Interviewer: The target is a myosin motor domain-containing protein from Euteleostomi.

Target sequence: MASGDAEMAVFGEAAPYLRKSEKERIAAQNKPFDAKSSVFVAHAKESFVKGTVQSRESGKTLTVKEDQVFSMNPPKYDKIEDMAMMTHLHEPAVLYNLKERYAAWMIYTYSGLFCVTVNPYKWLPVYNPEVVLAYRGKKRQEAPPHIFSISDNAYQSMLTDRENQSILITGESGAGKTVNTKRVIQYFATIAASGDKKKETASGKMQVN

Starting minibinder: MRRRRRAELTFEVRRRDDGDGTRGRLSIVDEDADDELLELAKDFIEAFERNHGRRLEASFVRIED

A model of the two together, with the target as the first chain:
Amino acid sequence: MASGDAEMAVFGEAAPYLRKSEKERIAAQNKPFDAKSSVFVAHAKESFVKGTVQSRESGKTLTVKEDQVFSMNPPKYDKIEDMAMMTHLHEPAVLYNLKERYAAWMIYTYSGLFCVTVNPYKWLPVYNPEVVLAYRGKKRQEAPPHIFSISDNAYQSMLTDRENQSILITGESGAGKTVNTKRVIQYFATIAASGDKKKETASGKMQVN
Amino acid sequence: MRRRRRAELTFEVRRRDDGDGTRGRLSIVDEDADDELLELAKDFIEAFERNHGRRLEASFVRIED
Repeated sequence: MASGDAEMAVFGEAAPYLRKSEKERIAAQNKPFDAKSSVFVAHAKESFVKGTVQSRESGKTLTVKEDQVFSMNPPKYDKIEDMAMMTHLHEPAVLYNLKERYAAWMIYTYSGLFCVTVNPYKWLPVYNPEVVLAYRGKKRQEAPPHIFSISDNAYQSMLTDRENQSILITGESGAGKTVNTKRVIQYFATIAASGDKKKETASGKMQVN
Repeated sequence: MRRRRRAELTFEVRRRDDGDGTRGRLSIVDEDADDELLELAKDFIEAFERNHGRRLEASFVRIED
């Protein structure tokens, strides 16, 4: 049994939608990778496609210019949770990572200070109360990317820190902006109801209220 | 048709027993907010007051463009 998968048990059925399995992670670490020849190439219709360098000089098999060629990251970076941590950070690498994560229905990805989300246009089991509680009190690096991590950090700071906090949600119309704002506020309501409410309704105050 | 606008929701929490109290403040900016969002904010404040209201007071204000 892999320890990484055991760590994800707290997320219940959400786990596969939040983090790749330990088996997949290990397989990617062992996958052969040639950094010199593995590239993305600008493509008129697909934006960028994977390619392999056959020659860097007059080998000409290909007609692309150097400014159309971008180095790939090794497979261990596939589905990376924070894109600011990639060795090669450029538009093709970002788009590739988001595409790979979305194909696995991992709709939240960090990029430095930002949390990027791609609207799945369907229900995913990643917002249940058990998931809320699993994010409570965790640092951002201690759990997979999720709007709940952003929410918990902001909520705890509002209660304990003297500094003002801001959450900005942006995107094109239909991208899921307000849906995510509502998830943030639903997170707040769930956390507000769960901890101190138990204390206030404990043995001494057991009434049906 | 729909009333959707950029909005800022500012939540503020302060201690009841401290006069001017230490307070925390959180602003959420939504580029395409709707009226249901305001209702959810009210629901949060109500839940917060129900569970923390002895020691903490919470409120929010909606700030538009």

Designer: All structures and binding outcomes here come from computation, not measurement.

Interviewer: What does the binder replacement D30P do? D30, in its second strand, touches and hydrogen-bonds to the target's T178 and T181.

Designer: Predicted binding is reduced, and the variant has no reliable placement on the target. Proline lacks a backbone NH and restricts backbone shape, which probably suits this strand poorly.

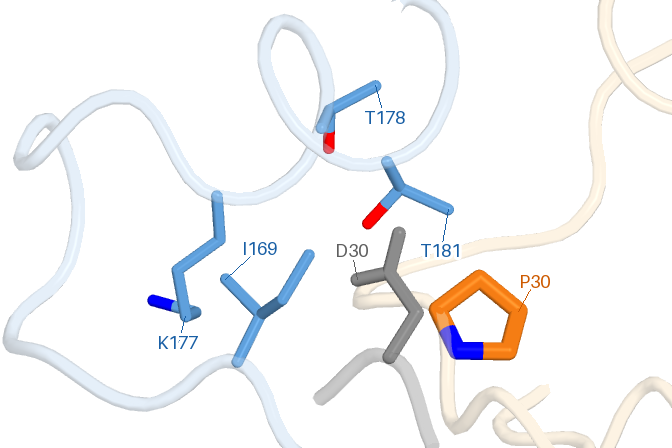
D30P near target T178 and T181, with the old side chain gray, the new one orange and target residues blue. The close-ups each come from a single predicted structure, whose polar contacts are dashed; the text goes by what most predictions agree on, which may be fewer bonds.

Interviewer: And A33F, L37A and H52L together? The binder's helical L37 rests against target T181 and K182, while A33 grazes T178 and H52 grazes Y155, A192 and E200.

Designer: Predicted affinity falls sharply, leaving the pose uncertain. Shortening L37 may remove useful packing, but the three effects cannot be separated.

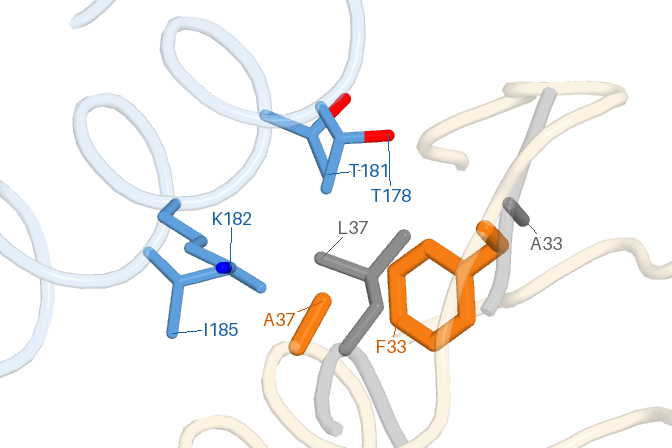
L37A and A33F beside target T178, T181, K182 and I185.

Interviewer: What if D30, the partner of those two target threonines, becomes glutamine in D30Q?

Designer: It is predicted to bind more weakly. Q30 keeps both hydrogen bonds and reaches target I169 and K177, but the binder's D32 loses its bond to T178, and D34 its salt bridge to K182. The longer side chain may displace that neighboring loop.

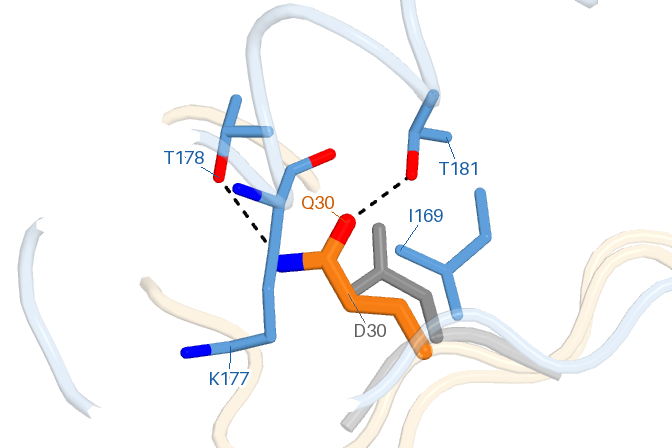
D30Q with target I169, K177, T178 and T181.

Interviewer: How about D30F at that same site, with F11N? F11, in the binder's first strand, touches target I185.

Designer: Predicted binding is greatly reduced, with no dependable pose. Phenylalanine could crowd the threonines, while asparagine gives up a hydrophobic contact. Either may be responsible.

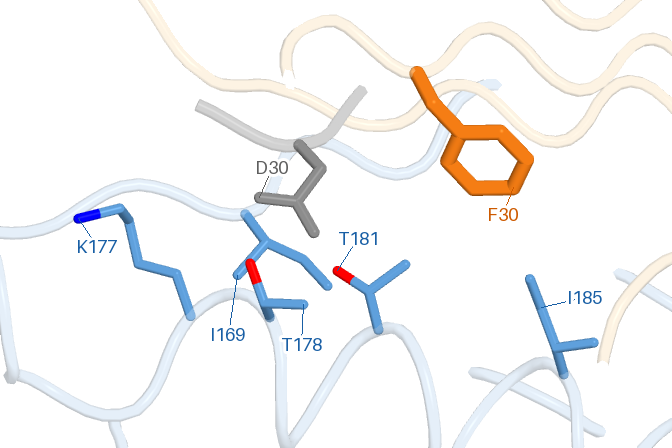
D30F overlaid on the starting pose, near target T178 and T181.

Interviewer: Take the loop replacements R4N, A33G and D34K. R4 has no consistent target contact, A33 skims target T178, and D34 forms a salt bridge with K182.

Designer: This variant is predicted to bind more weakly, and its placement is unresolved. A lysine facing the target's lysine would turn attraction into repulsion, though the added glycine might also loosen the loop.

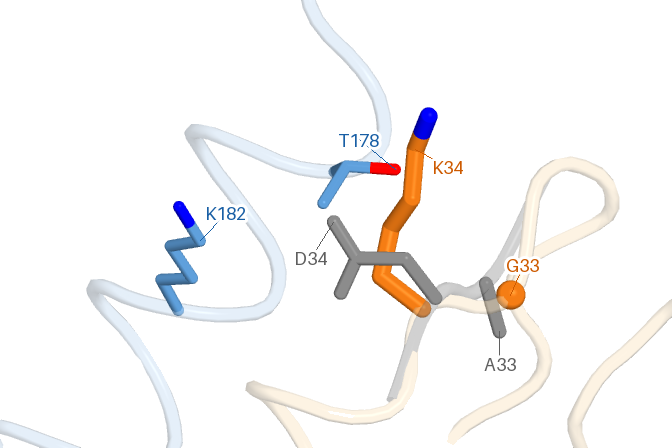
D34K and A33G near target T178 and K182.

Interviewer: What about R25E with D32R? The binder's R25 touches target N164 and pairs with Q165 through its backbone, and D32's backbone hydrogen-bonds to T178.

Designer: Predicted affinity falls, and no convincing pose emerges. Backbone bonds could in principle survive both replacements, so the charge reversals are suspects, particularly an arginine near the target's K177.

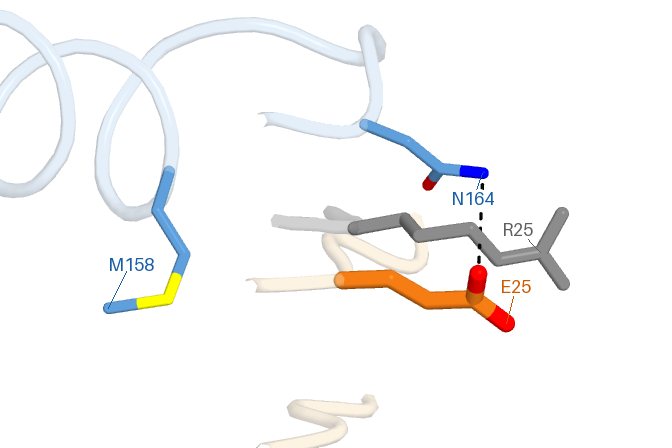
R25E beside target M158 and N164.

Interviewer: And A33G with F44M? A33 only brushes target T178, while F44, on the binder's helix, contacts Y155, F188, A189 and A192.

Designer: Predicted binding drops steeply, without a trustworthy pose. Flexible methionine probably fills this hydrophobic patch less well than an aromatic ring, although A33G could contribute.

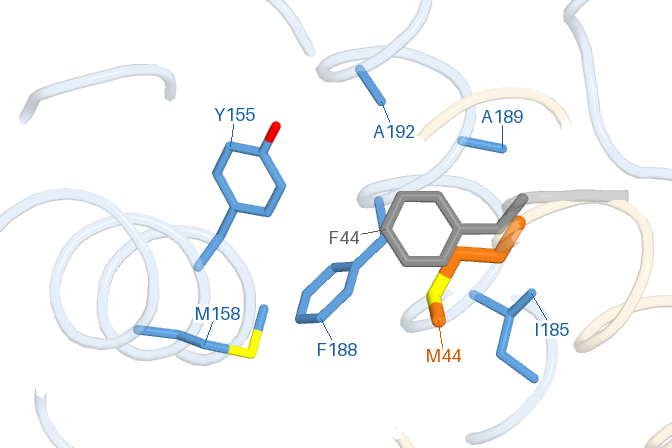
F44M among target Y155, F188, A189 and A192.

Interviewer: Farther along the binder's helix, what do N51H and H52S do? N51 touches target A192 and hydrogen-bonds to its backbone; H52 lightly meets Y155, A192 and E200.

Designer: The variant is predicted to bind more tightly and becomes the current lead. H51 lies against target A192 and A193, while S52 makes no lasting contact. Elsewhere, the binder's R15 gains contacts with T160 and D161. The ring may cover the alanines better, but neither replacement is tested alone.

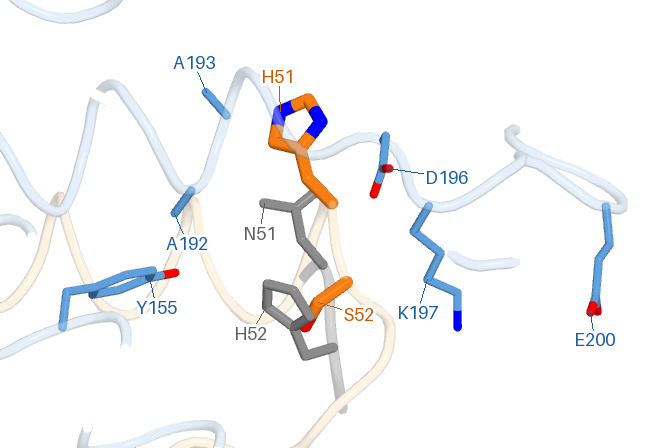
N51H and H52S near target Y155, A192, A193 and E200.

Interviewer: From that lead, what about H51M, R54M and L56I? H51 covers the target's two alanines, and the binder's loop residues R54 and L56 graze L159 and M158, respectively.

Designer: Predicted affinity falls a long way. M51 keeps only target A192, M54 meets R162, and I56 has no stable contact. The binder's R15 also loses T160 and D161. Those losses may outweigh the new packing.

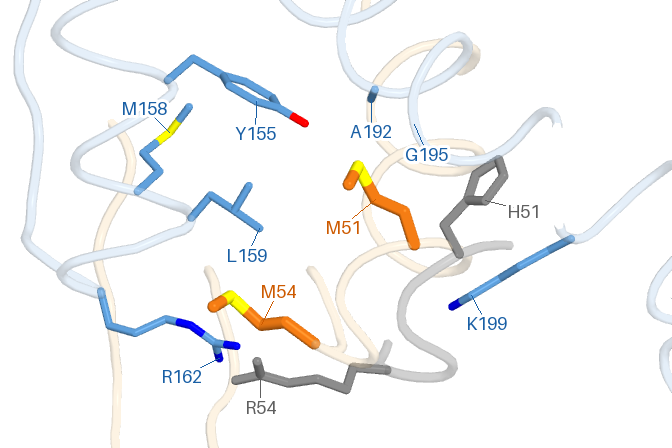
H51M and R54M near target L159, R162 and A192, with the earlier binder overlaid on the new pose.

Interviewer: And T22I, L26H and L37G? The binder's T22 skims target R162. L26 sits among A154, M158, Q165, I167 and F188, and L37 leans on T181 and K182.

Designer: It is predicted to bind much more weakly, with its position uncertain. Histidine brings polarity into a largely hydrophobic pocket, and glycine removes packing and can destabilize a helix. Both are plausible causes.

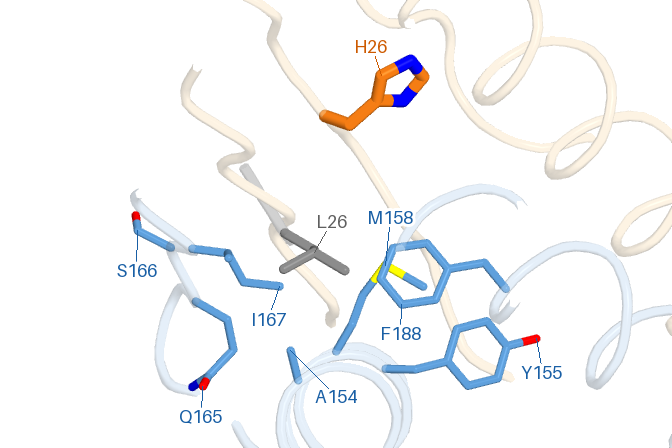
L26H overlaid on the lead's pose, among target A154, M158, I167 and F188.

Interviewer: What does V29T do alone? The binder's V29 pairs its backbone with target I167 and rests its side chain on L168.

Designer: Predicted binding is sharply reduced. T29 keeps both interactions, though the binder's R15 loses D161 and I28 loses I167. A hydroxyl may be unwelcome against leucine, but the contacts do not clearly explain so large a drop.

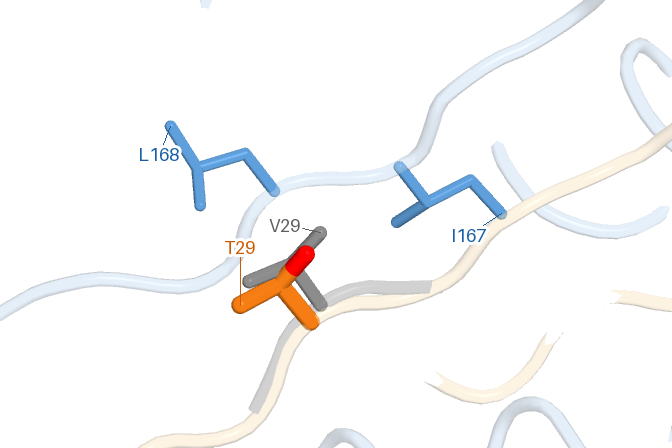
V29T beside target I167 and L168.

Interviewer: How about F11Y, D32W and D34N? F11 touches target I185. In the current lead, D32 forms a salt bridge with K177 and a backbone bond to T178, while D34 pairs with K182.

Designer: Predicted affinity falls heavily, and no reliable pose remains. Removing two negative charges opposite the target's lysines is a likely cause, though the new aromatic side chains may also fit poorly.

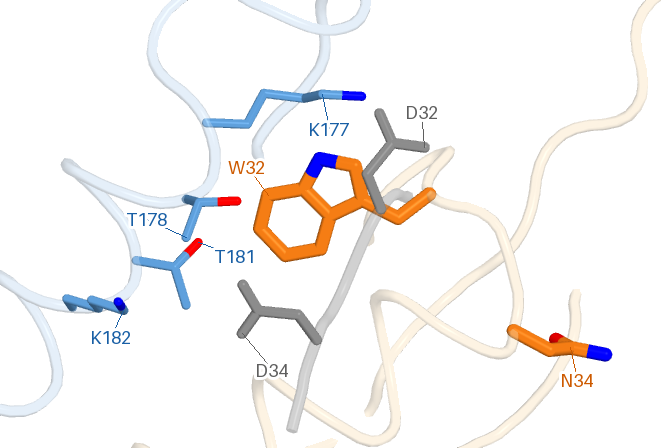
D32W and D34N near target K177, T178, T181 and K182.

Interviewer: What about R15F, G24R and D30A? The binder's R15 hydrogen-bonds to the target backbone at S157, M158 and D161 and touches L159 through R162. G24 grazes M158, and D30 bonds to T178 and T181.

Designer: Predicted binding is improved, making this the current lead. F15 packs against target M158, L159 and R162. R24 lies along M158, R162 and E163, hydrogen-bonding to R162's backbone, and the binder's D17 gains a salt bridge with R162. A30 just touches T181. Better coverage around M158 may drive the gain, but no replacement is isolated. D30's hydrogen bonds appear dispensable here.

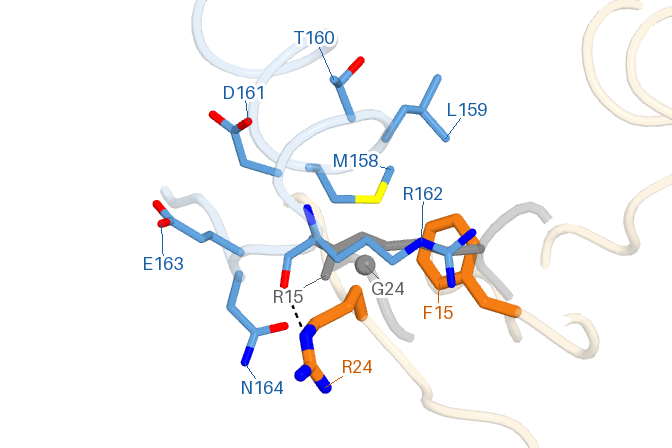
R15F and G24R along target M158 through N164.

Interviewer: And A33F by itself? In this lead, the binder's A33 has no persistent target contact.

Designer: Predicted affinity rises, and the variant takes over as the current lead. F33 settles against target T181, which A30 no longer touches, so the ring probably covers that surface better. Its earlier showing alongside L37A and H52L may reflect those companions or the different background.

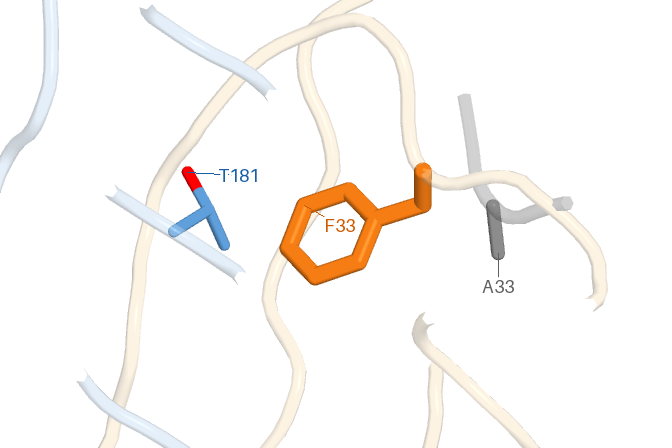
A33F beside target T181.

Interviewer: What happens with F48I? F48, on the binder's helix, contacts target L159 and A192.

Designer: It is predicted to bind far more weakly. I48 retains only A192, and the binder's L26 loses Y155. Isoleucine is hydrophobic too, but seems too short to span the gap between these target helices.

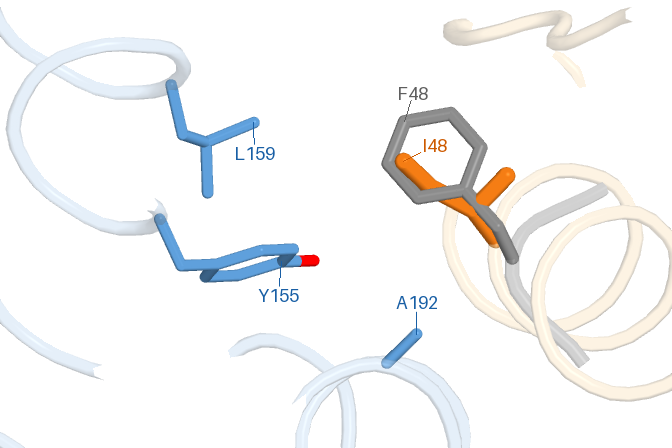
F48I with target Y155, L159 and A192.

Interviewer: And L26I, E31Y and L37Q? The binder's L26 contacts target A154, Y155, M158 and F188. E31 forms a salt bridge with K177, and L37 touches T181, K182 and I185.

Designer: Predicted binding is much reduced, and the pose is unresolved. The variant reshapes a pocket residue, removes a salt bridge and makes a hydrophobic contact polar. Any of these could matter.

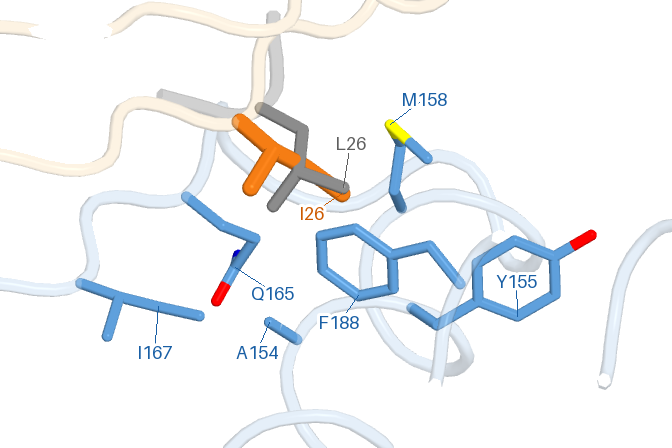
L26I among target A154, Y155, M158 and F188.

Interviewer: Which design comes out best overall?

Designer: The one carrying R15F, G24R, D30A, A33F, N51H and H52S. It is predicted to bind much more tightly than the start, with a confidently modelled interface.

Its sequence: MRRRRRAELTFEVRFRDDGDGTRRRLSIVAEDFDDELLELAKDFIEAFERHSGRRLEASFVRIED

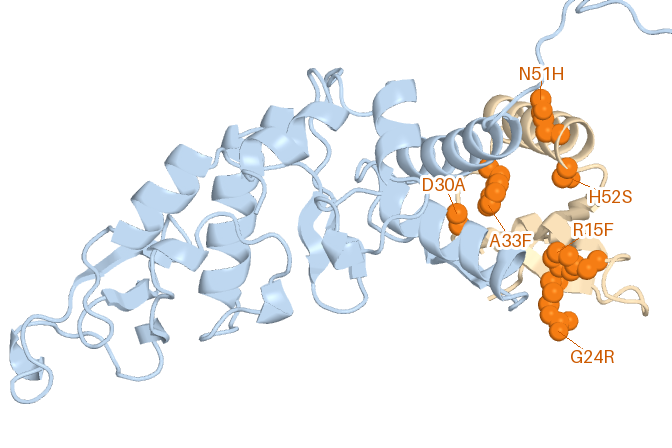
The whole final complex, with the target pale blue, the binder pale orange and side chains that differ from the start as orange spheres.

Interviewer: What does this target want from a binder?

Designer: The predictions favor a strand, binder positions 25 to 29, that pairs through its backbone with target Q165, I167 and I169. Hydrophobic side chains cover the adjacent target helices: L26 and F44 near Y155 and F188, I28, L37 and L40 around I185, and F48 across L159 and A192. Acidic binder residues face the target's positive charges, with E31 and D32 at K177, D34 and E36 at K182, and D17 and D18 at R162.

Around the edges, they favor F33 against target T181 and, as parts of combined replacements, F15 and R24 near M158, a small residue at 30, and H51 near A193.

Single replacements argue against proline or glutamine at binder position 30, threonine at 29 and isoleucine at 48. Less directly, the combinations suggest avoiding changes to L26, L37 or F44, and keeping the negative charges opposite the target's lysines.